The target is a putative salivary lipocalin from the tick Ixodes ricinus, possibly just one domain of the protein.

Target sequence: MLALACVVAALLTSCDARLSREKRKELEAKSHNNTWLLFSERHTYHLLYRSNENDSFYGGNAPCVHITSLRCYSSEMLTWNQLFFKRVEKYDLYTEKYIWAHMEKFRKNFAAYDKVTFEYHLPEISGEEDFLLLFTDYRTCFTLRRLADKVHQVWMIDTKNETGIHANCHSAYEGVFEDKTGSGVKTRYYIYNEAICK

The binder is an 89-residue minibinder, which starts as: MLEFLDEMFDRLVFLHKRVYKKSKKGVVDEEDKQEFLELLKEIKENIPDYDFDSLIGDPRSDDPKENVRNVFNVLKAIHKLAERYLRSQ

Backbone model:
Amino acid sequence: MLALACVVAALLTSCDARLSREKRKELEAKSHNNTWLLFSERHTYHLLYRSNENDSFYGGNAPCVHITSLRCYSSEMLTWNQLFFKRVEKYDLYTEKYIWAHMEKFRKNFAAYDKVTFEYHLPEISGEEDFLLLFTDYRTCFTLRRLADKVHQVWMIDTKNETGIHANCHSAYEGVFEDKTGSGVKTRYYIYNEAICK
Amino acid sequence: MLEFLDEMFDRLVFLHKRVYKKSKKGVVDEEDKQEFLELLKEIKENIPDYDFDSLIGDPRSDDPKENVRNVFNVLKAIHKLAERYLRSQ
């Protein structure tokens, strides 16, 4: 019983044994841009809205895009994840895919790993997408900017409605934490819909 | 059984990553194929009631994409078996 519970916990929780809860909180207080802290705990991340209507990486205009983190490998700064989105013609069915998430440093003077790359496990399906983490509170939400085309995305951590997430995730989407990037009005294409995704 | 599935999952993940990276360069590494065959044998000995051979093509294929698919399909099966085992506890 106890030995099995320990093994189950290792499979279902954070894999970074070098980070105590106290050390993790210390590091979270230092930066709102650390992708390793964000993705190295077991959560489900729901795409709330993004700045493009269709995205081939996420099934085009499919709703209810979410990622479930399954395993992490601190030696590789890597996580193994499932990616889900609903089929447009059958909202009661999910398409299930698998993606890597690779965490790297992008900004030269940052101590934090502020870049994440999502990549499908099979080379013939889809390529990879690089993102800069603009803001996270590690508890409720995070905001990404895709490097190639500056698409912005707001994600919720675990199932939460829009009114429960940190206001800075919305501000980051509007470009508040960026110099020239993100200027101008961005449309919010909502991917999460409580009536469909619940 | 769960410890075994956990070990196989980790070994398959790292093998998959290596095979995937080499496949992007058009490379099929014979040592990677040998490692896959050894893992597959060990898995089949420990889970004899599952038909892992139905999940793969030729495990000795010289096609880089087939090698990636073979490893990934076994990896996915190990994940699904681990989930099923956890739910039955």

The site centres on target strands carrying L70, R71, Y73, L78, W80, Y98, W100 and E119. Beside them lie a loop running from Y120 to E124 and a helix bearing V7, V8, L11 and L12. The binder meets this surface with its first and third helices. All structures and changes in binding described here are computed predictions, unconfirmed by measurement. Each design makes one substitution in the running best, initially the starting sequence.

The first design is F9->Y, in binder helix 1, where the phenylalanine rests against the target's R71 and W80. The substitution is predicted to leave binding about as it is. Tyrosine keeps both contacts and adds a hydrogen bond to W80, but binder D10 loses its hydrogen bond to target Y73, so gains and losses may cancel.

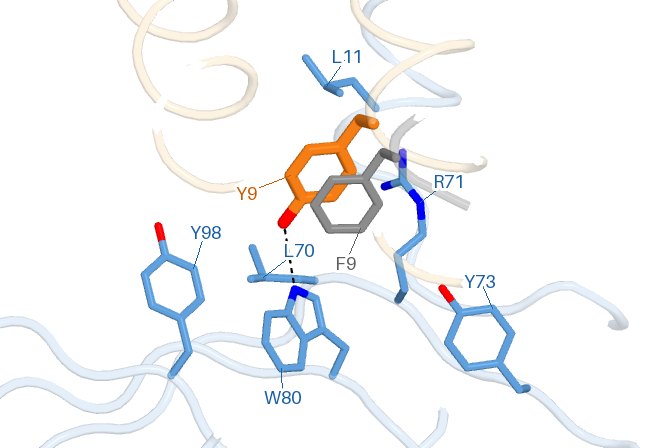
F9->Y near target R71, Y73 and W80, with the old side chain gray, the new one orange and target residues blue. Each close-up shows one of several predicted models, with close polar atoms joined by dashes; only those that persist from model to model count as bonds in the text.

Next comes L2->F, at the start of helix 1, where leucine touches target L11. The resulting binder is expected to hold about as tightly as the running best. Phenylalanine meets the same L11, and the larger ring finds no additional partner.

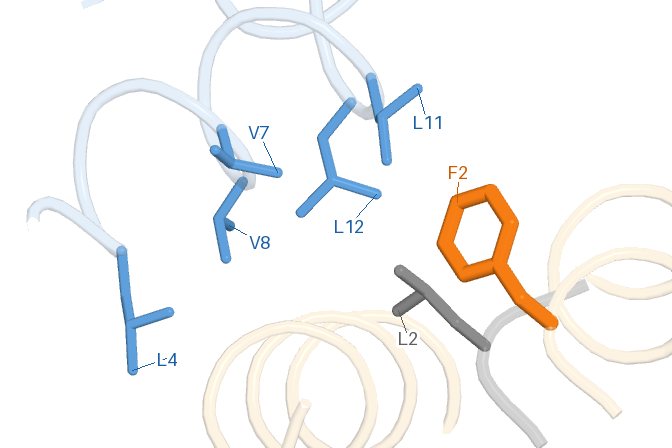
L2->F beside target V7, V8 and L11.

L86->F changes a leucine near the end of helix 3 that lies against target V8. The prediction suggests essentially unchanged binding. The ring reaches L12 as well as V8, but a little more hydrophobic contact with this target helix apparently counts for little.

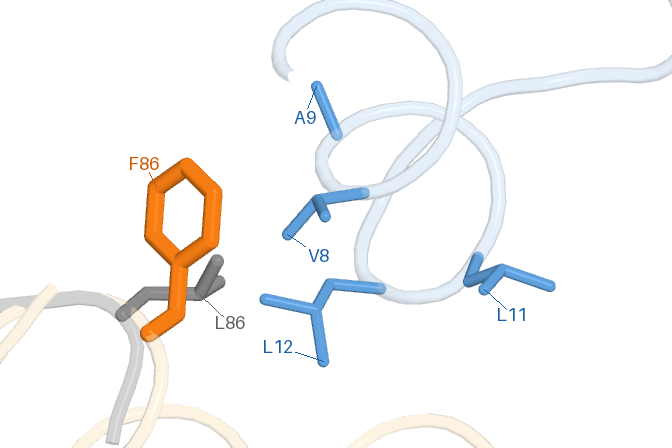
L86->F beside target V8, L11 and L12.

E3->K reverses the charge of a helix 1 residue that has no lasting contact with the target. Predicted binding is about the same as for the running best. Lysine leans on target V7, a nonpolar residue that offers its charge nothing to pair with.

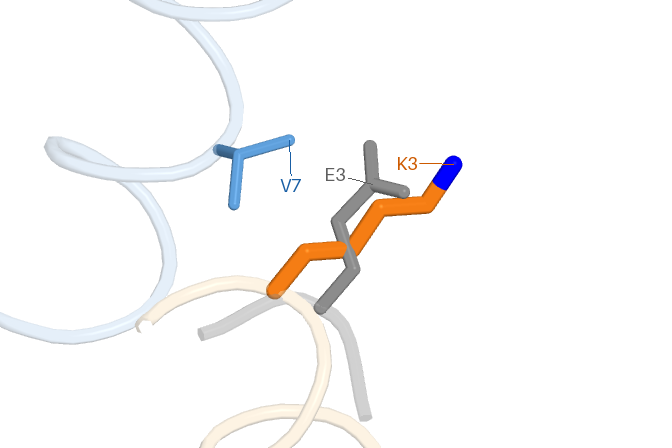
E3->K beside target V7.

S23->A removes the hydroxyl from a helix 1 serine that only grazes target P123. In the model, this leaves binding much as it was. Alanine makes no consistent target contact, suggesting that the serine contributes little.

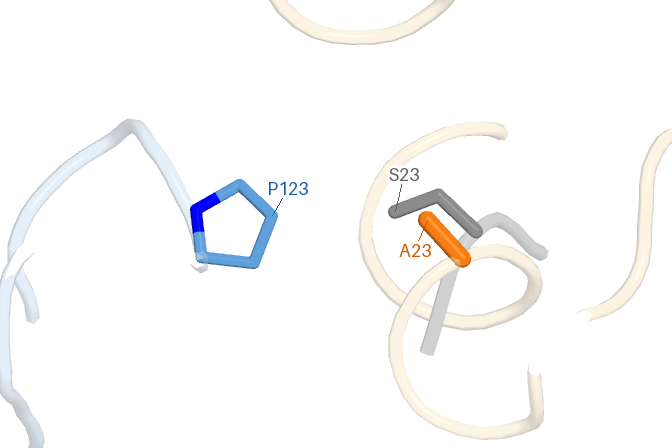
S23->A near target P123.

S23->W puts the largest side chain in place of that same serine at the fringe of P123. The prediction places it roughly level with the running best. Tryptophan does settle against the proline, but binder Y20 loses its own contact there. With small and large residues faring alike, position 23 looks peripheral.

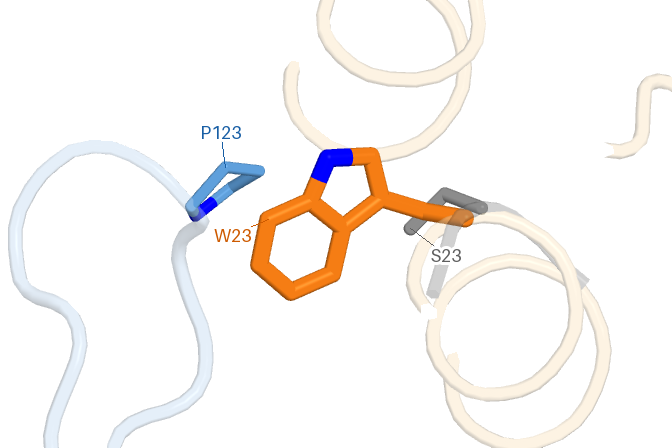
S23->W near target P123.

H79->Y alters a helix 3 histidine that sits against target L70, W80 and Y98. This substitution is predicted to strengthen binding, and the design becomes the running best. Tyrosine keeps L70 and W80 but leaves Y98, while target W100 exchanges its contact with binder V13 for one with binder Y20. These contacts alone do not explain the gain, though a larger, less polar ring may suit the leucine and tryptophan better.

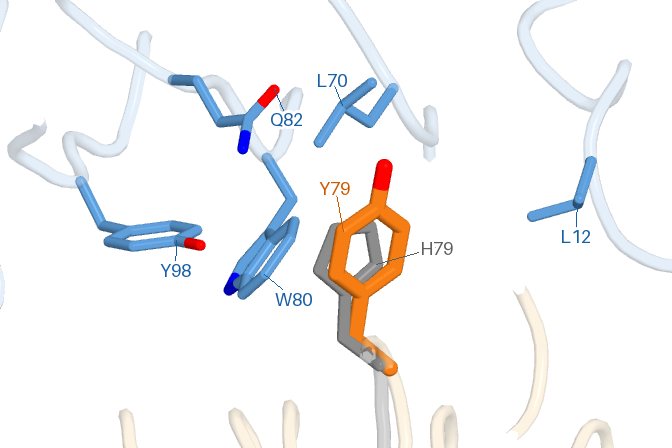
H79->Y among target L70, W80 and Y98.

With Y79 carried forward, Y20->G removes a helix 1 side chain that touches target W100, E119, H121, L122 and P123 and hydrogen-bonds to the backbone of Y120. The result is a far looser predicted binder than the running best. Glycine only brushes H121, and binder V68 and F72 also lose contacts with the loop. The ring probably anchors this part of the interface, and glycine's flexibility may additionally unsettle the helix.

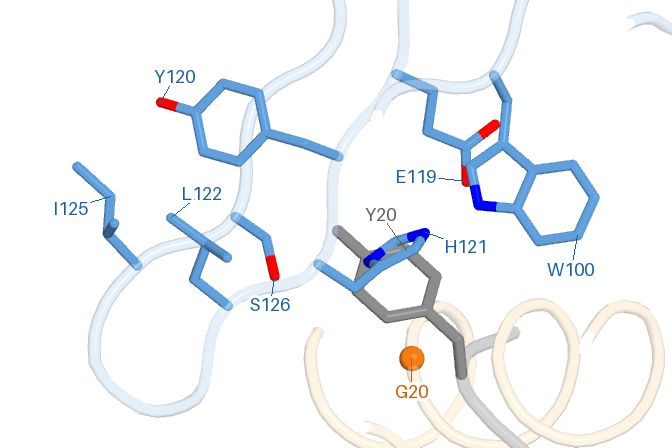
Y20->G near target W100, E119, Y120, H121 and L122.

F72->R replaces a helix 3 phenylalanine nestled against target Y98, H121 and L122. The calculation suggests poorer binding. Arginine forms a salt bridge with E119 and both touches H121 and makes a backbone hydrogen bond with it, but Y98 and L122 are abandoned. The binder also shifts on the target, and its H16 loses hold of H121. The new polar links apparently cannot make up for a ring fitted among aromatic and aliphatic neighbours.

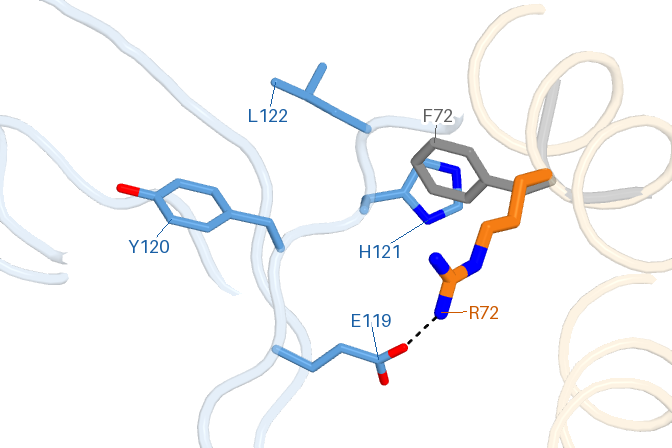
F72->R near target E119, H121 and L122, with the old binder laid onto the new pose.

V13->F enlarges a helix 1 valine that contacts target Y73 and W80. Predicted binding improves, making this the running best. Phenylalanine retains both partners and extends to L78 and W100, while binder F72 now reaches W80 too. Binder H16 and Y20 give up some contacts, but the ring seems to more than compensate by filling a hydrophobic patch that valine is too short to span.

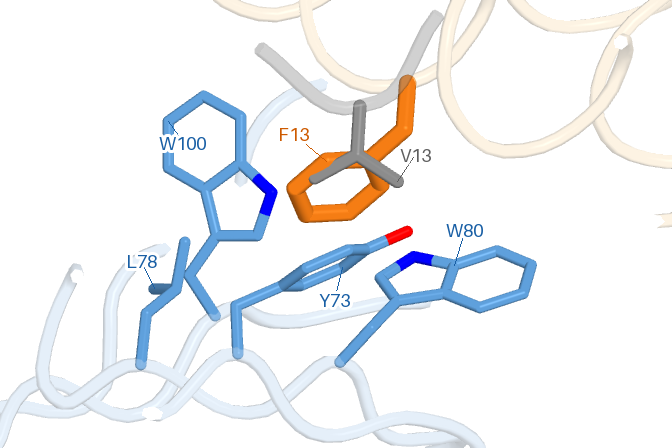
V13->F among target Y73, L78, W80 and W100.

On the binder carrying F13 and Y79, Q89->R changes the last residue, which has no persistent target contact. The computed effect is to leave binding about where it was. Arginine finds no stable partner either, as is plausible for a loose chain end.

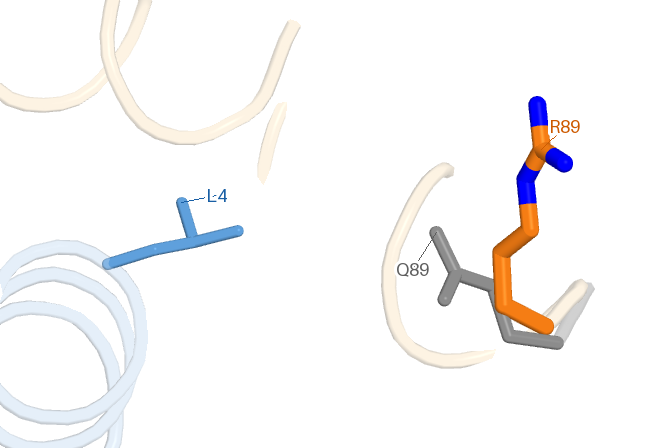
Q89->R with target L4 shown.

F9->V shrinks the helix 1 residue lying against target R71 and W80. The prediction puts it above the running best, which it replaces. Valine keeps only R71, while binder L75 gains contact with W80. Since tyrosine gave no advantage here earlier, a ring seems unnecessary. A small residue may ease crowding around W80 now that F13 is present, although valine is never tested without F13.

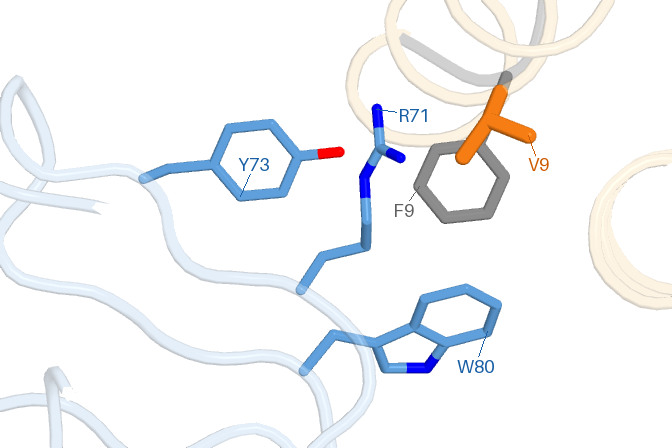
F9->V near target R71, Y73 and W80.

With V9 also retained, V68->R changes a helix 3 valine that rests on target P123. This substitution is predicted to weaken binding. Arginine still touches the proline and adds a hydrogen bond to its backbone. However, binder H16 loses its hydrogen bond to the H121 backbone, and binder K65 and R69 lose packing against P123 and E124, respectively. The long, charged side chain probably disturbs the fit along the loop.

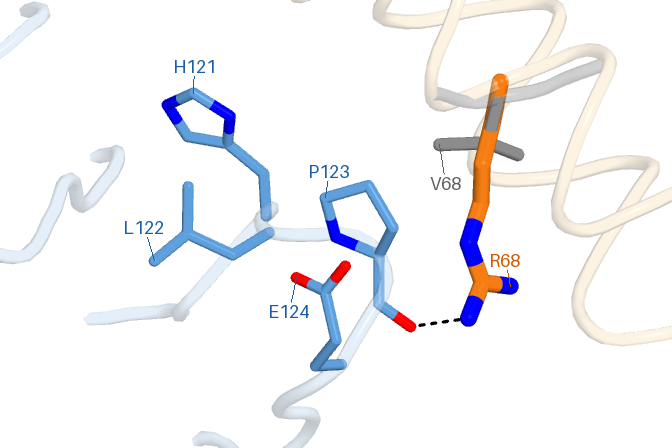
V68->R beside target H121, L122, P123 and E124.

Y20->F removes just the hydroxyl from the binder tyrosine, which now contacts target W100, H121 and L122 and hydrogen-bonds to the Y120 backbone. The resulting binder is modelled as about as tight as the running best, which keeps its tyrosine. Phenylalanine preserves the packing without the hydrogen bond. Taken with the glycine design, this points to the ring as the important part.

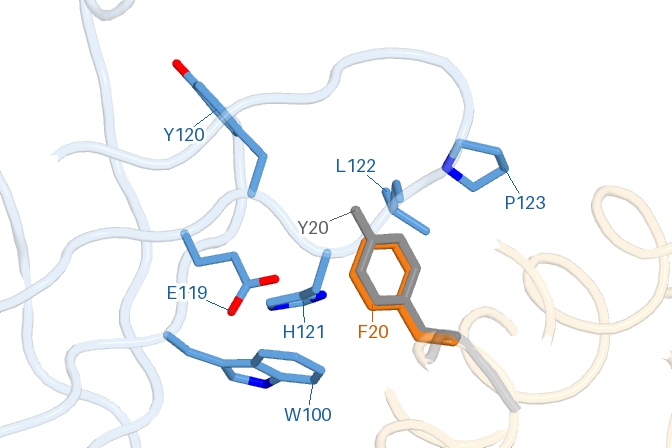
Y20->F near target W100, Y120, H121 and L122.

K80->Y replaces a helix 3 lysine that only skims target E96 and Y98. The model suggests little change in binding. Tyrosine hydrogen-bonds to target Q82 instead, apparently trading one marginal interaction for another.

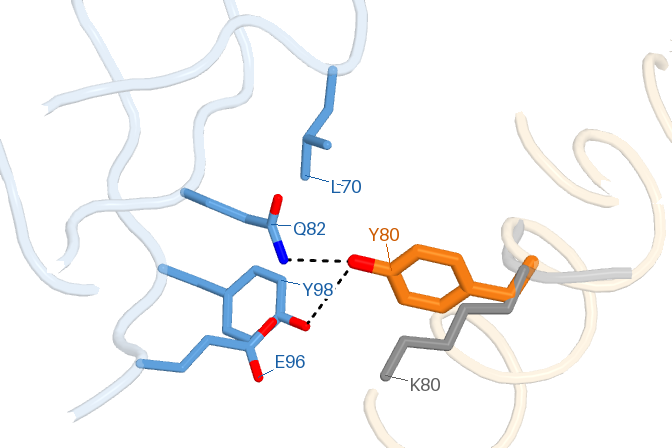
K80->Y near target Q82, E96 and Y98.

K17->L changes a helix 1 lysine lying across target L78 and W100. Predicted binding is weakened relative to the running best. Leucine touches the same residues, so the local contacts do not explain the drop. The losses appear on binder helix 3, where F72 leaves target W80, Y79 loses a hydrogen bond to the L70 backbone, and E83 loses a salt bridge with R42. Branched leucine may seat the binder less well than flexible lysine does.

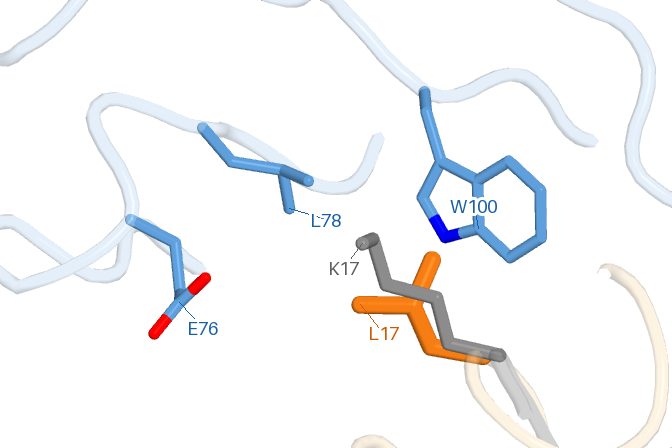
K17->L near target E76, L78 and W100.

K76->L makes the same exchange in helix 3, where lysine lies against target Y98. The prediction places it about level with the running best. Leucine keeps the Y98 contact, suggesting that the carbon portion of either side chain suffices and the charge is dispensable.

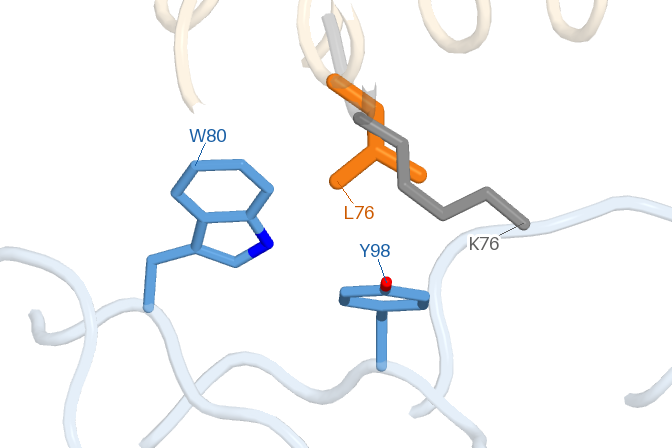
K76->L near target W80 and Y98.

The best design overall carries F9->V/V13->F/H79->Y. It is predicted to bind far better than the starting design, and its interface is modelled with confidence.

Final sequence: MLEFLDEMVDRLFFLHKRVYKKSKKGVVDEEDKQEFLELLKEIKENIPDYDFDSLIGDPRSDDPKENVRNVFNVLKAIYKLAERYLRSQ

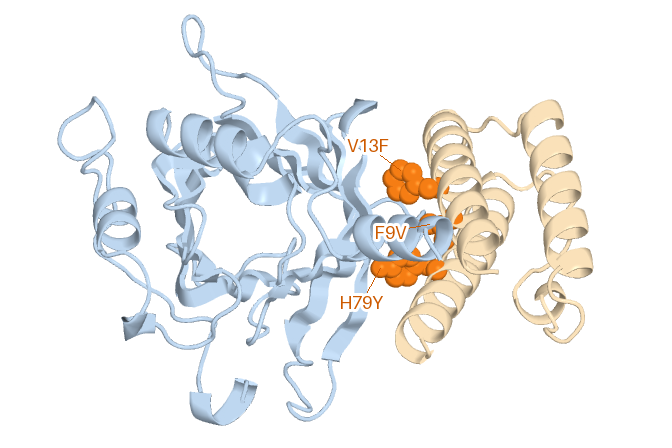
The final complex, with the target pale blue, the binder pale orange and the side chains that differ from the start as orange spheres.

The predictions favor a binder that covers the target's aromatic strand surface and neighbouring loop with well-placed rings. Binder position 13 suits phenylalanine, spanning target Y73, L78, W80 and W100. Position 79 suits tyrosine, which in the final model lies against target L70, R71 and W80 and hydrogen-bonds to R42 and the L70 backbone. Position 20 needs a ring against target W100, H121 and L122, with the hydroxyl optional, and position 72 does better with phenylalanine than arginine. Around these rings, the predictions favor valine at binder positions 9 and 68 and lysine at 17.

The final model also has salt bridges from binder D6 and D10 to target R71, and from binder K21, R69 and E83 to target E119, E124 and R42, respectively, though none is tested by changing these residues. The substitutions tried at binder positions 2, 3, 23, 76, 80, 86 and 89 make little predicted difference. The changes to avoid, by these predictions, are stripping the ring from position 20, putting arginine against the loop at 68 or 72 even when it adds polar bonds, and replacing lysine 17 with leucine just because its target neighbours are hydrophobic.